# Mutating a nanobody against a PqqD family protein

The target, a PqqD family protein from a Deltaproteobacteria bacterium: MRDPPERRNPVKQECERFSPDTIVQATPGKTFSAVEDEVVILDLEKGTYFALDEVGRFVWERLQAPKGVEELEAAILETYEVEPDVCRNDLLELLADLDRQGLIEIVE

The starting nanobody, numbered sequentially along its chain: QVQLVESGGALVQPGGSLRLSCAASGFISNPKAERWYRQAPGKEREWVAGMRSEDGRTSYEDSVKGRFTISRDDARNTVYLQMNSLKPEDTAVYYCNVKASIGYWGQGTQVTVSS

Predicted complex (target, then binder):
Amino acid sequence: MRDPPERRNPVKQECERFSPDTIVQATPGKTFSAVEDEVVILDLEKGTYFALDEVGRFVWERLQAPKGVEELEAAILETYEVEPDVCRNDLLELLADLDRQGLIEIVE
Amino acid sequence: QVQLVESGGALVQPGGSLRLSCAASGFISNPKAERWYRQAPGKEREWVAGMRSEDGRTSYEDSVKGRFTISRDDARNTVYLQMNSLKPEDTAVYYCNVKASIGYWGQGTQVTVSS
């Protein structure tokens, strides 16, 4: 019996942790600084550096308090000219990457 | 967590060559670009070279075209910058950057071109 290899996509599995009503927030205690349209995040415990572009900064700033995924998606669509499918996919990928790096956490 | 670590910076005479390396110590999901930047004393950080992750197309800042080459070794998860015909104007801290949903930066490596 043979298992199809495409069923184990780690990024796809991580994105599936986020439903529209999932609540997320930035992990407390991260140092960050805004530079023009972007934000730089420092993990002082690990000595690691991350950067978020304009839309990522928009999301990060809202995640300083708990927010629903659907709420974040709606805010992006209201502020930026982007197609809804692109917005959802990009947001989920961003949240999965932030989660993997320990920069956000699920509240709900 | 992912860390990018640059190495290979050194003191070299004008006309010399160096190869910089940037090794990633973790998984980066769906990278879009690999880039090199530099920052000379008293100046703003400037882009030097880039490679599109999808197809490996490269681009270069005008002052380094023909002298610098960006490349990637997927087996070693490492990005390189080959620097030839070095000039004093190339003196700077060189930074590696990998763009995905998150931008990852290295700590920098010092290149000094002096007689």

All structures and binding outcomes here came from prediction, and none was measured.

## 1. K32Y

Set against the starting design, the K32Y variant was indistinguishable in predicted binding. In CDR1, Lys32 had only grazed the target's Glu93, whereas tyrosine lay against its Glu6 and Arg7. The pose shifted and binder Lys99 lost its salt bridge to target Asp53, perhaps offsetting the new packing. The mutation was not kept.

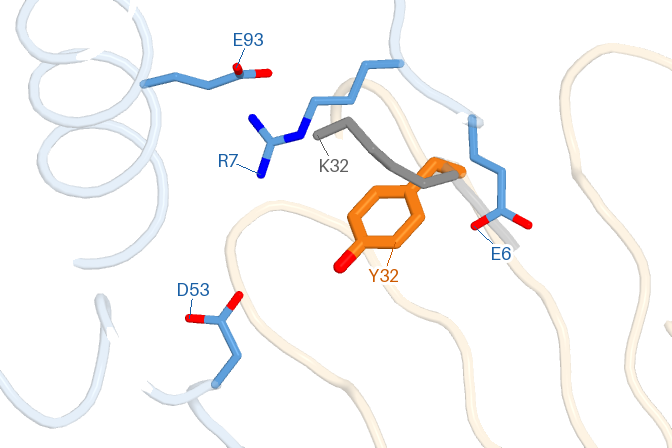
K32Y near target Glu6, Arg7 and Glu93, with the old side chain gray, the new one orange and target residues blue. The close-ups each come from a single predicted structure, whose polar contacts are dashed; a bond that most other predictions lack is treated as absent in the text.

## 2. S101P

For the S101P variant, predicted affinity declined sharply. Ser101 in CDR3 had rested against the target's helical Leu94 and Asp97, and with proline no reliable complex emerged. Proline's ring restricts the backbone, which may have distorted the loop.

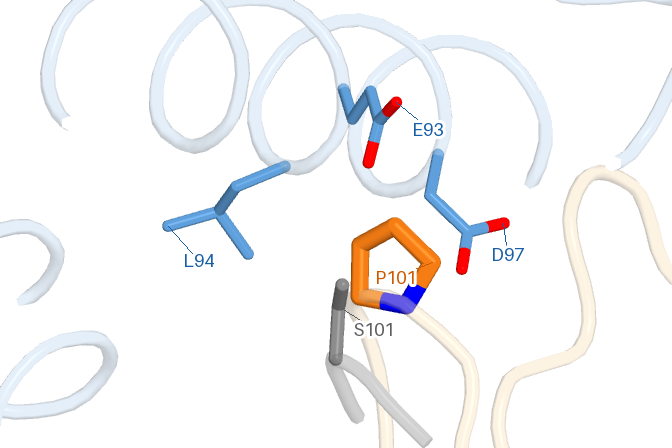
S101P beside target Glu93, Leu94 and Asp97.

## 3. S101Y and I102Y

Together, S101Y and I102Y seemed to diminish modelled affinity greatly. Ile102, also in CDR3, had nestled among the target's Phe50, Leu52, Asp97 and Leu98. The variant could not be placed with confidence, possibly because the aromatic rings crowded this largely hydrophobic patch.

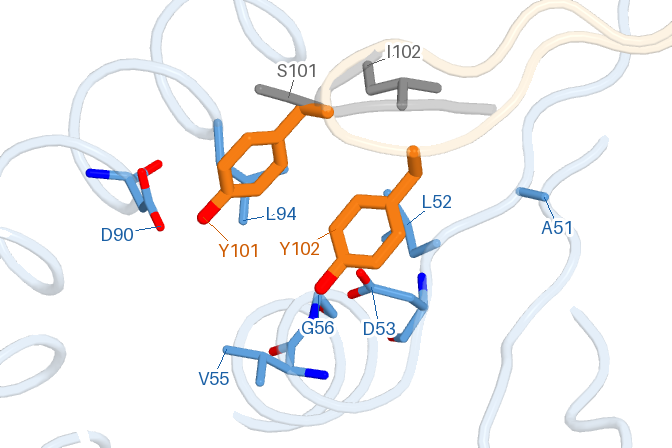
S101Y and I102Y laid onto the earlier pose, near target Leu52, Asp53 and Leu94.

## 4. G26D, S29R and G103Y

Once G26D, S29R and G103Y were introduced, the nanobody became a tighter binder in the prediction. In CDR1, Ser29 had scarcely reached the target, but arginine packed against its Val11 and Glu93 and formed salt bridges with Glu14 and Asp97. Position 26 made no lasting contact before or after. In CDR3, Tyr103 kept glycine's backbone hydrogen bond to target Ala51 and added packing there and on Glu38 and Asp53.

Elsewhere, the backbone of binder Phe27 bonded to target Arg100, while binder Gln1 and Lys99 lost their links to target Asp43 and Asp53, respectively. A long, positive side chain suited the acidic surface, although no mutation could be credited alone. This became the best design so far.

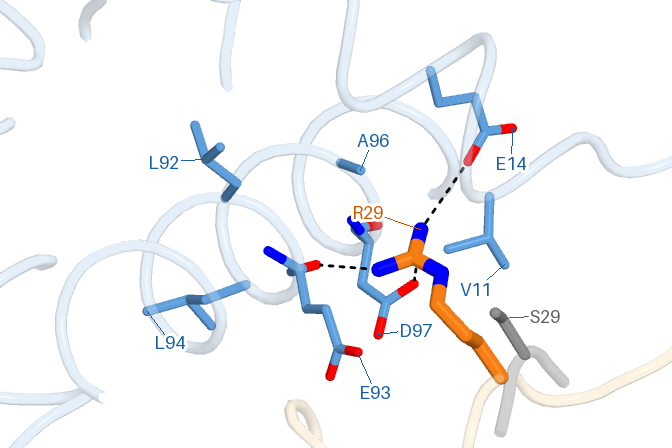
S29R among target Val11, Glu14, Glu93 and Asp97.

## 5. R29S, K32N and Y103H

With R29S, K32N and Y103H, the nanobody ended up binding far worse in the model. Ser29 touched the target's Val11 and hydrogen-bonded to its Asp97, but the salt bridges were gone. His103 held target Ala51 without reaching Glu38 or Asp53, and position 32 remained unengaged. The lost charge pairing was a plausible contributor.

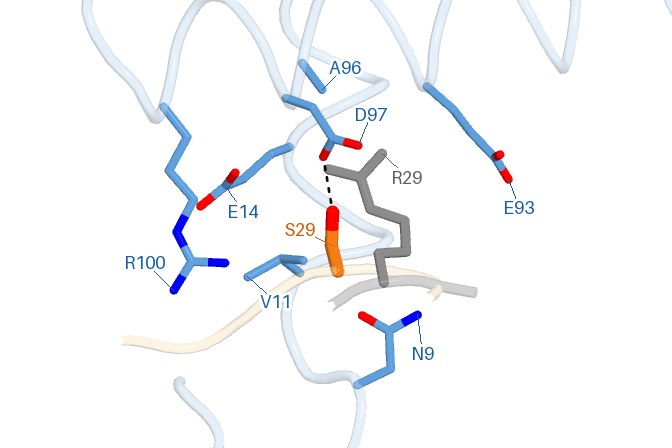
R29S near target Val11, Glu14 and Asp97.

## 6. R29D and S101G

Against the best design so far, the variant with R29D and S101G was inferior in predicted binding. Asp29 paired with the target's Arg100 but placed a negative charge beside its Asp97. Gly101 exchanged packing on target Leu94 for a backbone hydrogen bond to Asp97. The pose shifted, and new contacts, including a salt bridge from binder Lys32 to target Glu93, apparently did not compensate.

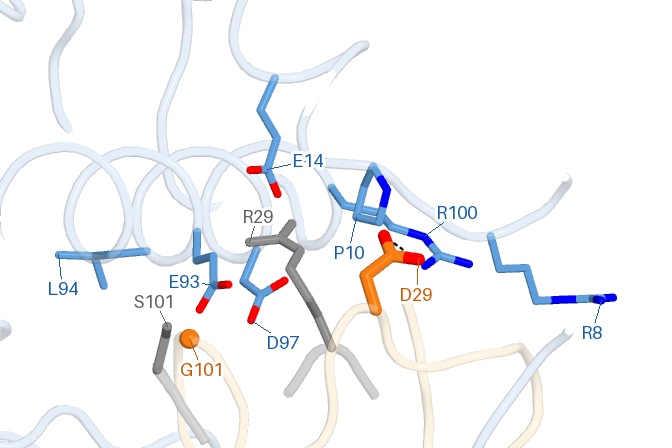
R29D and S101G near target Glu14, Leu94, Asp97 and Arg100.

## 7. R29S, A100S and Y103G

For the variant combining R29S, A100S and Y103G, computed affinity declined. In a shifted pose, Ser100 gave a previously idle CDR3 position a hydrogen bond to target Asp97, and binder Lys99 regained target Asp53. However, Ser29 lacked arginine's salt bridges, Gly103 kept only the backbone bond to target Ala51, and binder Phe27 lost its bond to target Arg100. These losses probably outweighed the gains.

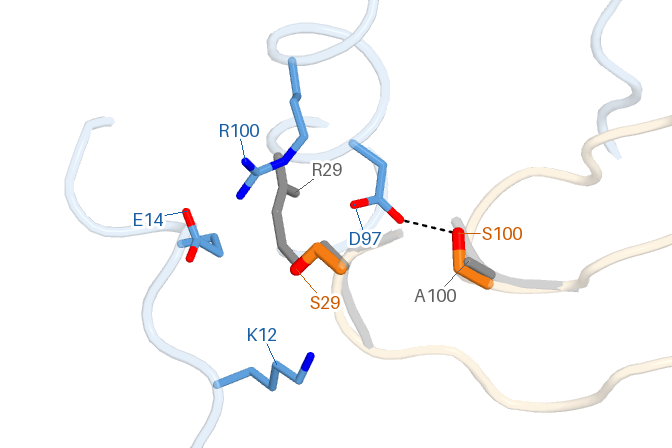
R29S and A100S near target Glu14, Asp97 and Arg100, with the old binder laid onto the new pose.

## 8. I28T, R29Y and Y104F

The combination of I28T, R29Y and Y104F seemed to diminish predicted affinity severely. Ile28 in CDR1 had only brushed the target's Arg100, while Tyr104 in CDR3 had lain on its Phe50 and Gln101. The variant lacked both Arg29's charge and Tyr104's hydroxyl, but without a credible pose the cause stayed unresolved.

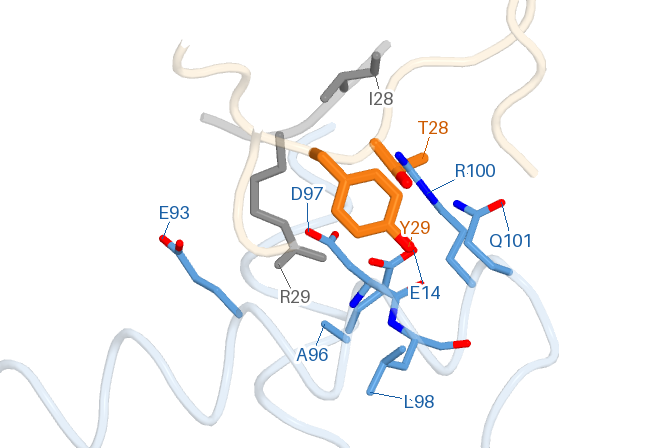
I28T and R29Y laid onto the earlier pose, near target Glu14, Asp97 and Arg100.

## 9. R29S, I102S and Y104M

Once R29S, I102S and Y104M were introduced, the nanobody became a much weaker binder in the model, with no dependable placement. The mutations removed the charge facing target Glu14 and Asp97, along with the isoleucine and aromatic ring on target Phe50. Any of these losses could have mattered.

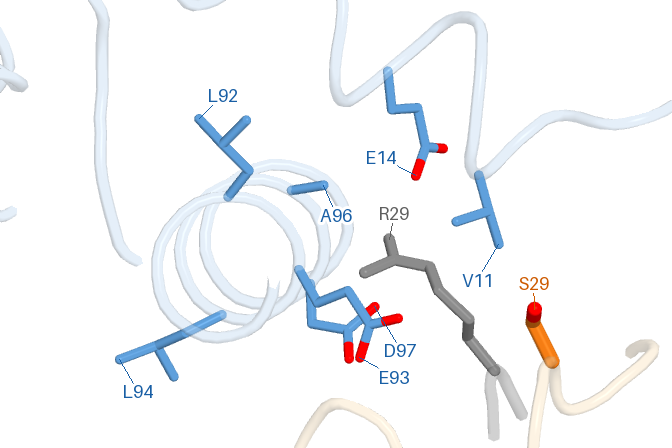
R29S laid onto the earlier pose, near target Val11, Glu14 and Asp97.

## 10. F27L, S101H and Y103N

As for F27L, S101H and Y103N, the nanobody ended up with far poorer predicted binding. The original residues had packed on the target's Val11, Leu94 and Ala51, respectively. No trustworthy complex emerged, so the loss of aromatic surface could not be separated from possible crowding by His101.

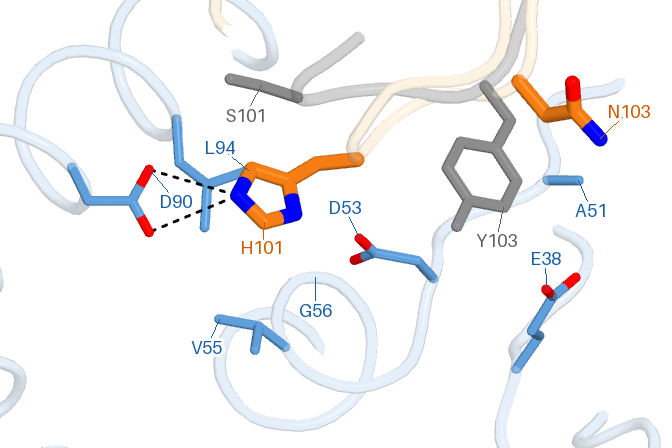
S101H and Y103N near target Glu38, Ala51, Asp53 and Leu94.

## 11. Y104F

Compared with the best design so far, the Y104F variant was inferior in modelled binding. Phenylalanine lay on the target's Phe50 and Gln101 just as tyrosine had. The hydroxyl therefore seemed to matter, though the contacts did not show why.

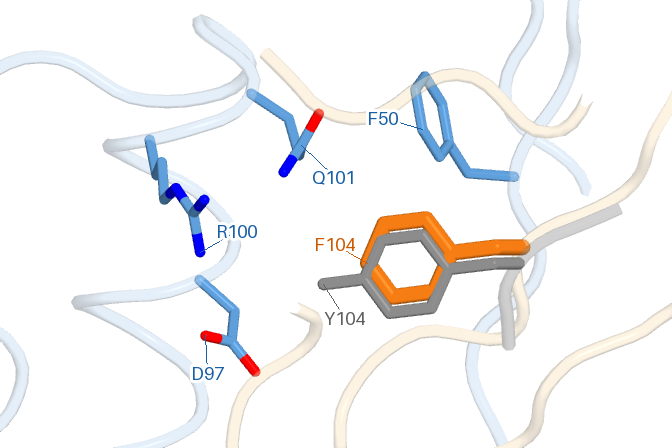
Y104F beside target Phe50 and Gln101.

## 12. S101N

For the S101N variant, predicted affinity improved. Asparagine preserved serine's packing on target Leu94 and added a hydrogen bond to Asp97. Binder Ile102 also reached target Gln101, and framework Gln107 met target Thr48. The compact amide probably supplied a donor within reach of the carboxylate without straining the loop. S101N was carried forward.

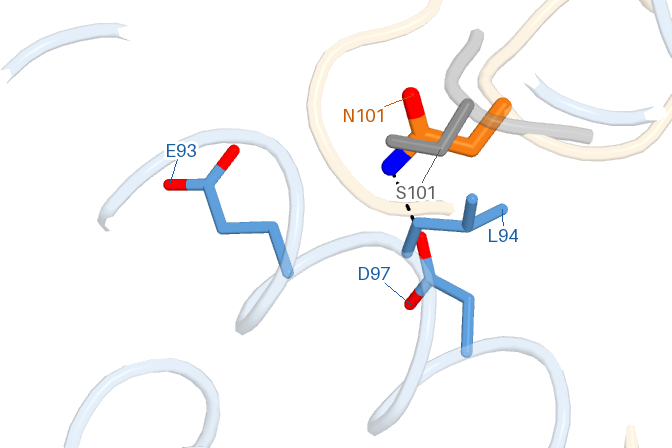
S101N beside target Glu93, Leu94 and Asp97.

## 13. D26R, F27Y and R29P

Together, D26R, F27Y and R29P seemed to diminish computed affinity drastically, leaving no convincing pose. Asp26 had grazed the target's Arg100, and Phe27 had packed on its Pro10, Val11 and Arg100. Arg26 may have repelled that arginine, while Pro29 could form no salt bridges and may have bent CDR1.

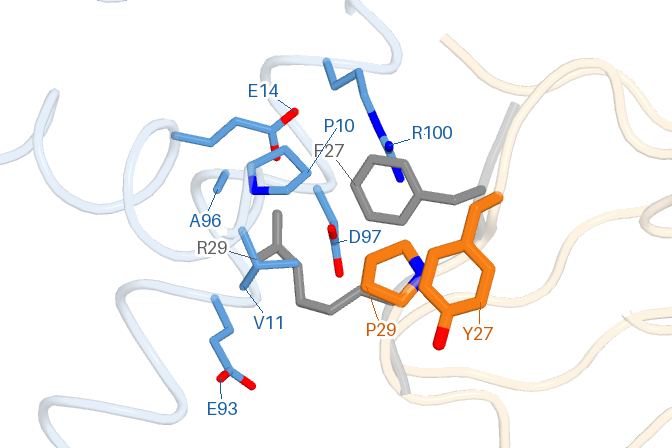
F27Y and R29P laid onto the earlier pose, near target Val11, Glu14, Asp97 and Arg100.

## 14. F27W

Once F27W was introduced, the nanobody was predicted to be a tighter binder. Tryptophan kept the packing and backbone hydrogen bond with target Arg100, though it gave up Pro10 and Val11. Binder Arg29 also left target Val11, while binder Asp26 gained a salt bridge to target Arg100. The broad indole may have made a better surface for that arginine. F27W was kept.

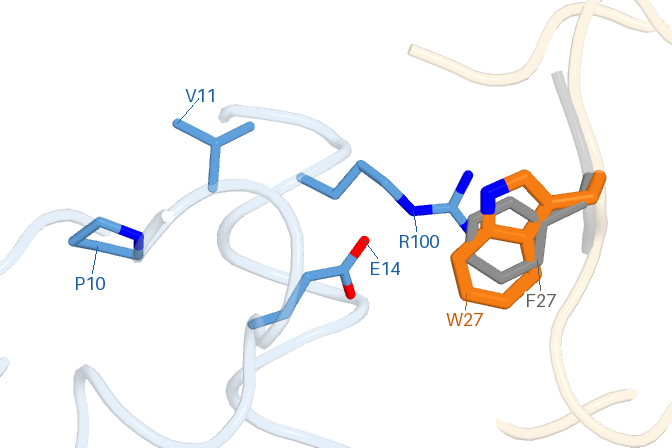
F27W near target Pro10, Val11 and Arg100.

## 15. Y104W

With Y104W, the nanobody ended up binding much worse in the prediction. Tryptophan touched target Gln101 as well as Phe50, but binder Asn101 lost its packing on target Leu94, and binder Ile102 lost target Gln101. The larger ring may have displaced its CDR3 neighbours.

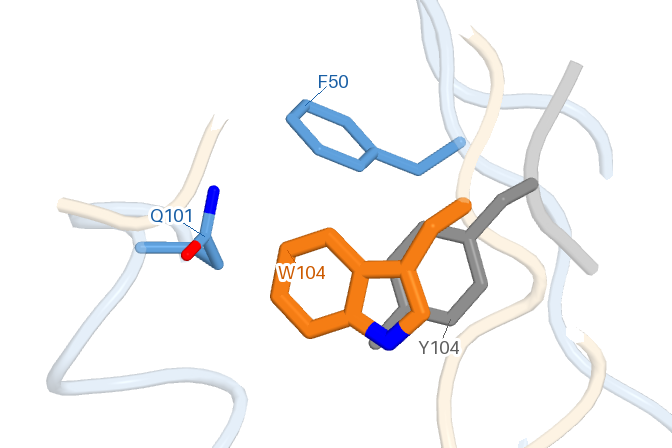
Y104W beside target Phe50 and Gln101.

## 16. I102V

Set against the best design so far, the I102V variant was far inferior in predicted binding. Isoleucine had fitted among the target's Phe50, Leu52, Asp97, Leu98 and Gln101, whereas valine yielded no reliable complex. Being just one carbon shorter, it may have left the hydrophobic patch underfilled.

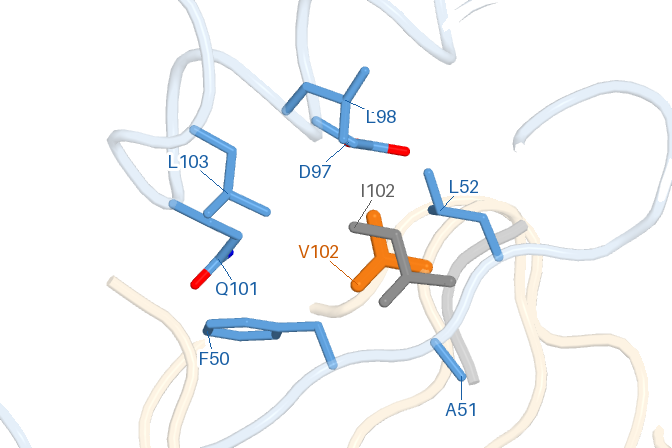
I102V among target Phe50, Leu52, Leu98 and Gln101.

## 17. D26S and Y103I

For the variant with D26S and Y103I, modelled affinity improved. Ser26 replaced the salt bridge to target Arg100 with a hydrogen bond, and binder Trp27 gained packing on target Val11. Ile103 retained tyrosine's packing and backbone bond with target Ala51. Its branched side chain may have favored an extended backbone along that strand, but the contacts did not clearly explain the gain or apportion it. Both mutations were kept.

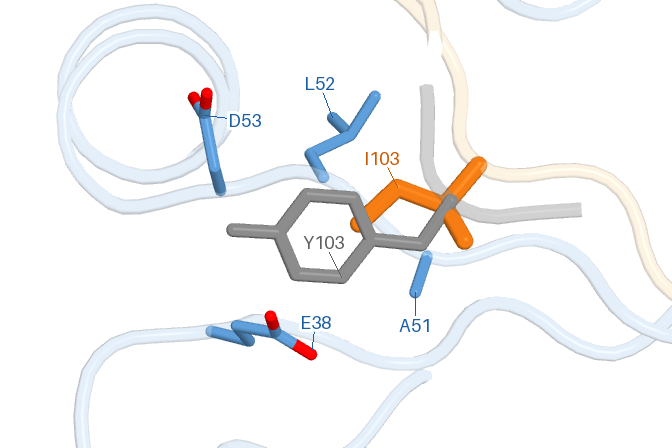
Y103I beside target Glu38, Ala51, Leu52 and Asp53.

## What the predictions favored

The best design overall differed from the start by G26S, F27W, S29R, S101N and G103I. It was predicted to bind far better, with a confidently modelled interface.

Its sequence: QVQLVESGGALVQPGGSLRLSCAASSWIRNPKAERWYRQAPGKEREWVAGMRSEDGRTSYEDSVKGRFTISRDDARNTVYLQMNSLKPEDTAVYYCNVKANIIYWGQGTQVTVSS

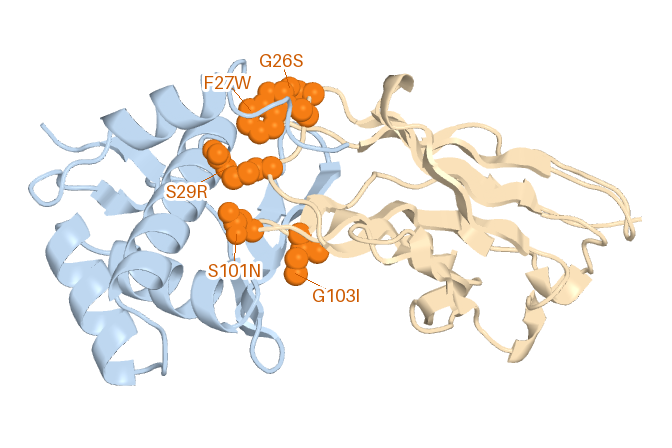
The final complex, with the target pale blue, the binder pale orange and side chains that differ from the start as orange spheres.

In CDR3, the predictions favored a compact hydrogen-bond donor, Asn101, facing target Asp97, and Ile102 filling the patch around target Phe50, Leu52 and Leu98. They also favored Tyr104 on target Phe50. Position 103 bonded to target Ala51 through its backbone and accommodated several side chains, with isoleucine in the best design.

In CDR1, they favored Trp27 against target Arg100, a small polar neighbour at 26, and positively charged Arg29 reaching target Glu14 and Asp97. Every design that replaced Arg29 fared worse, although each carried other mutations too.

The clearest changes to avoid were proline at 101, valine at 102, and phenylalanine or tryptophan at 104. Bulky rings at 101 and 102 and a negative charge at 29 also appeared unfavorable, but were tested only in combination.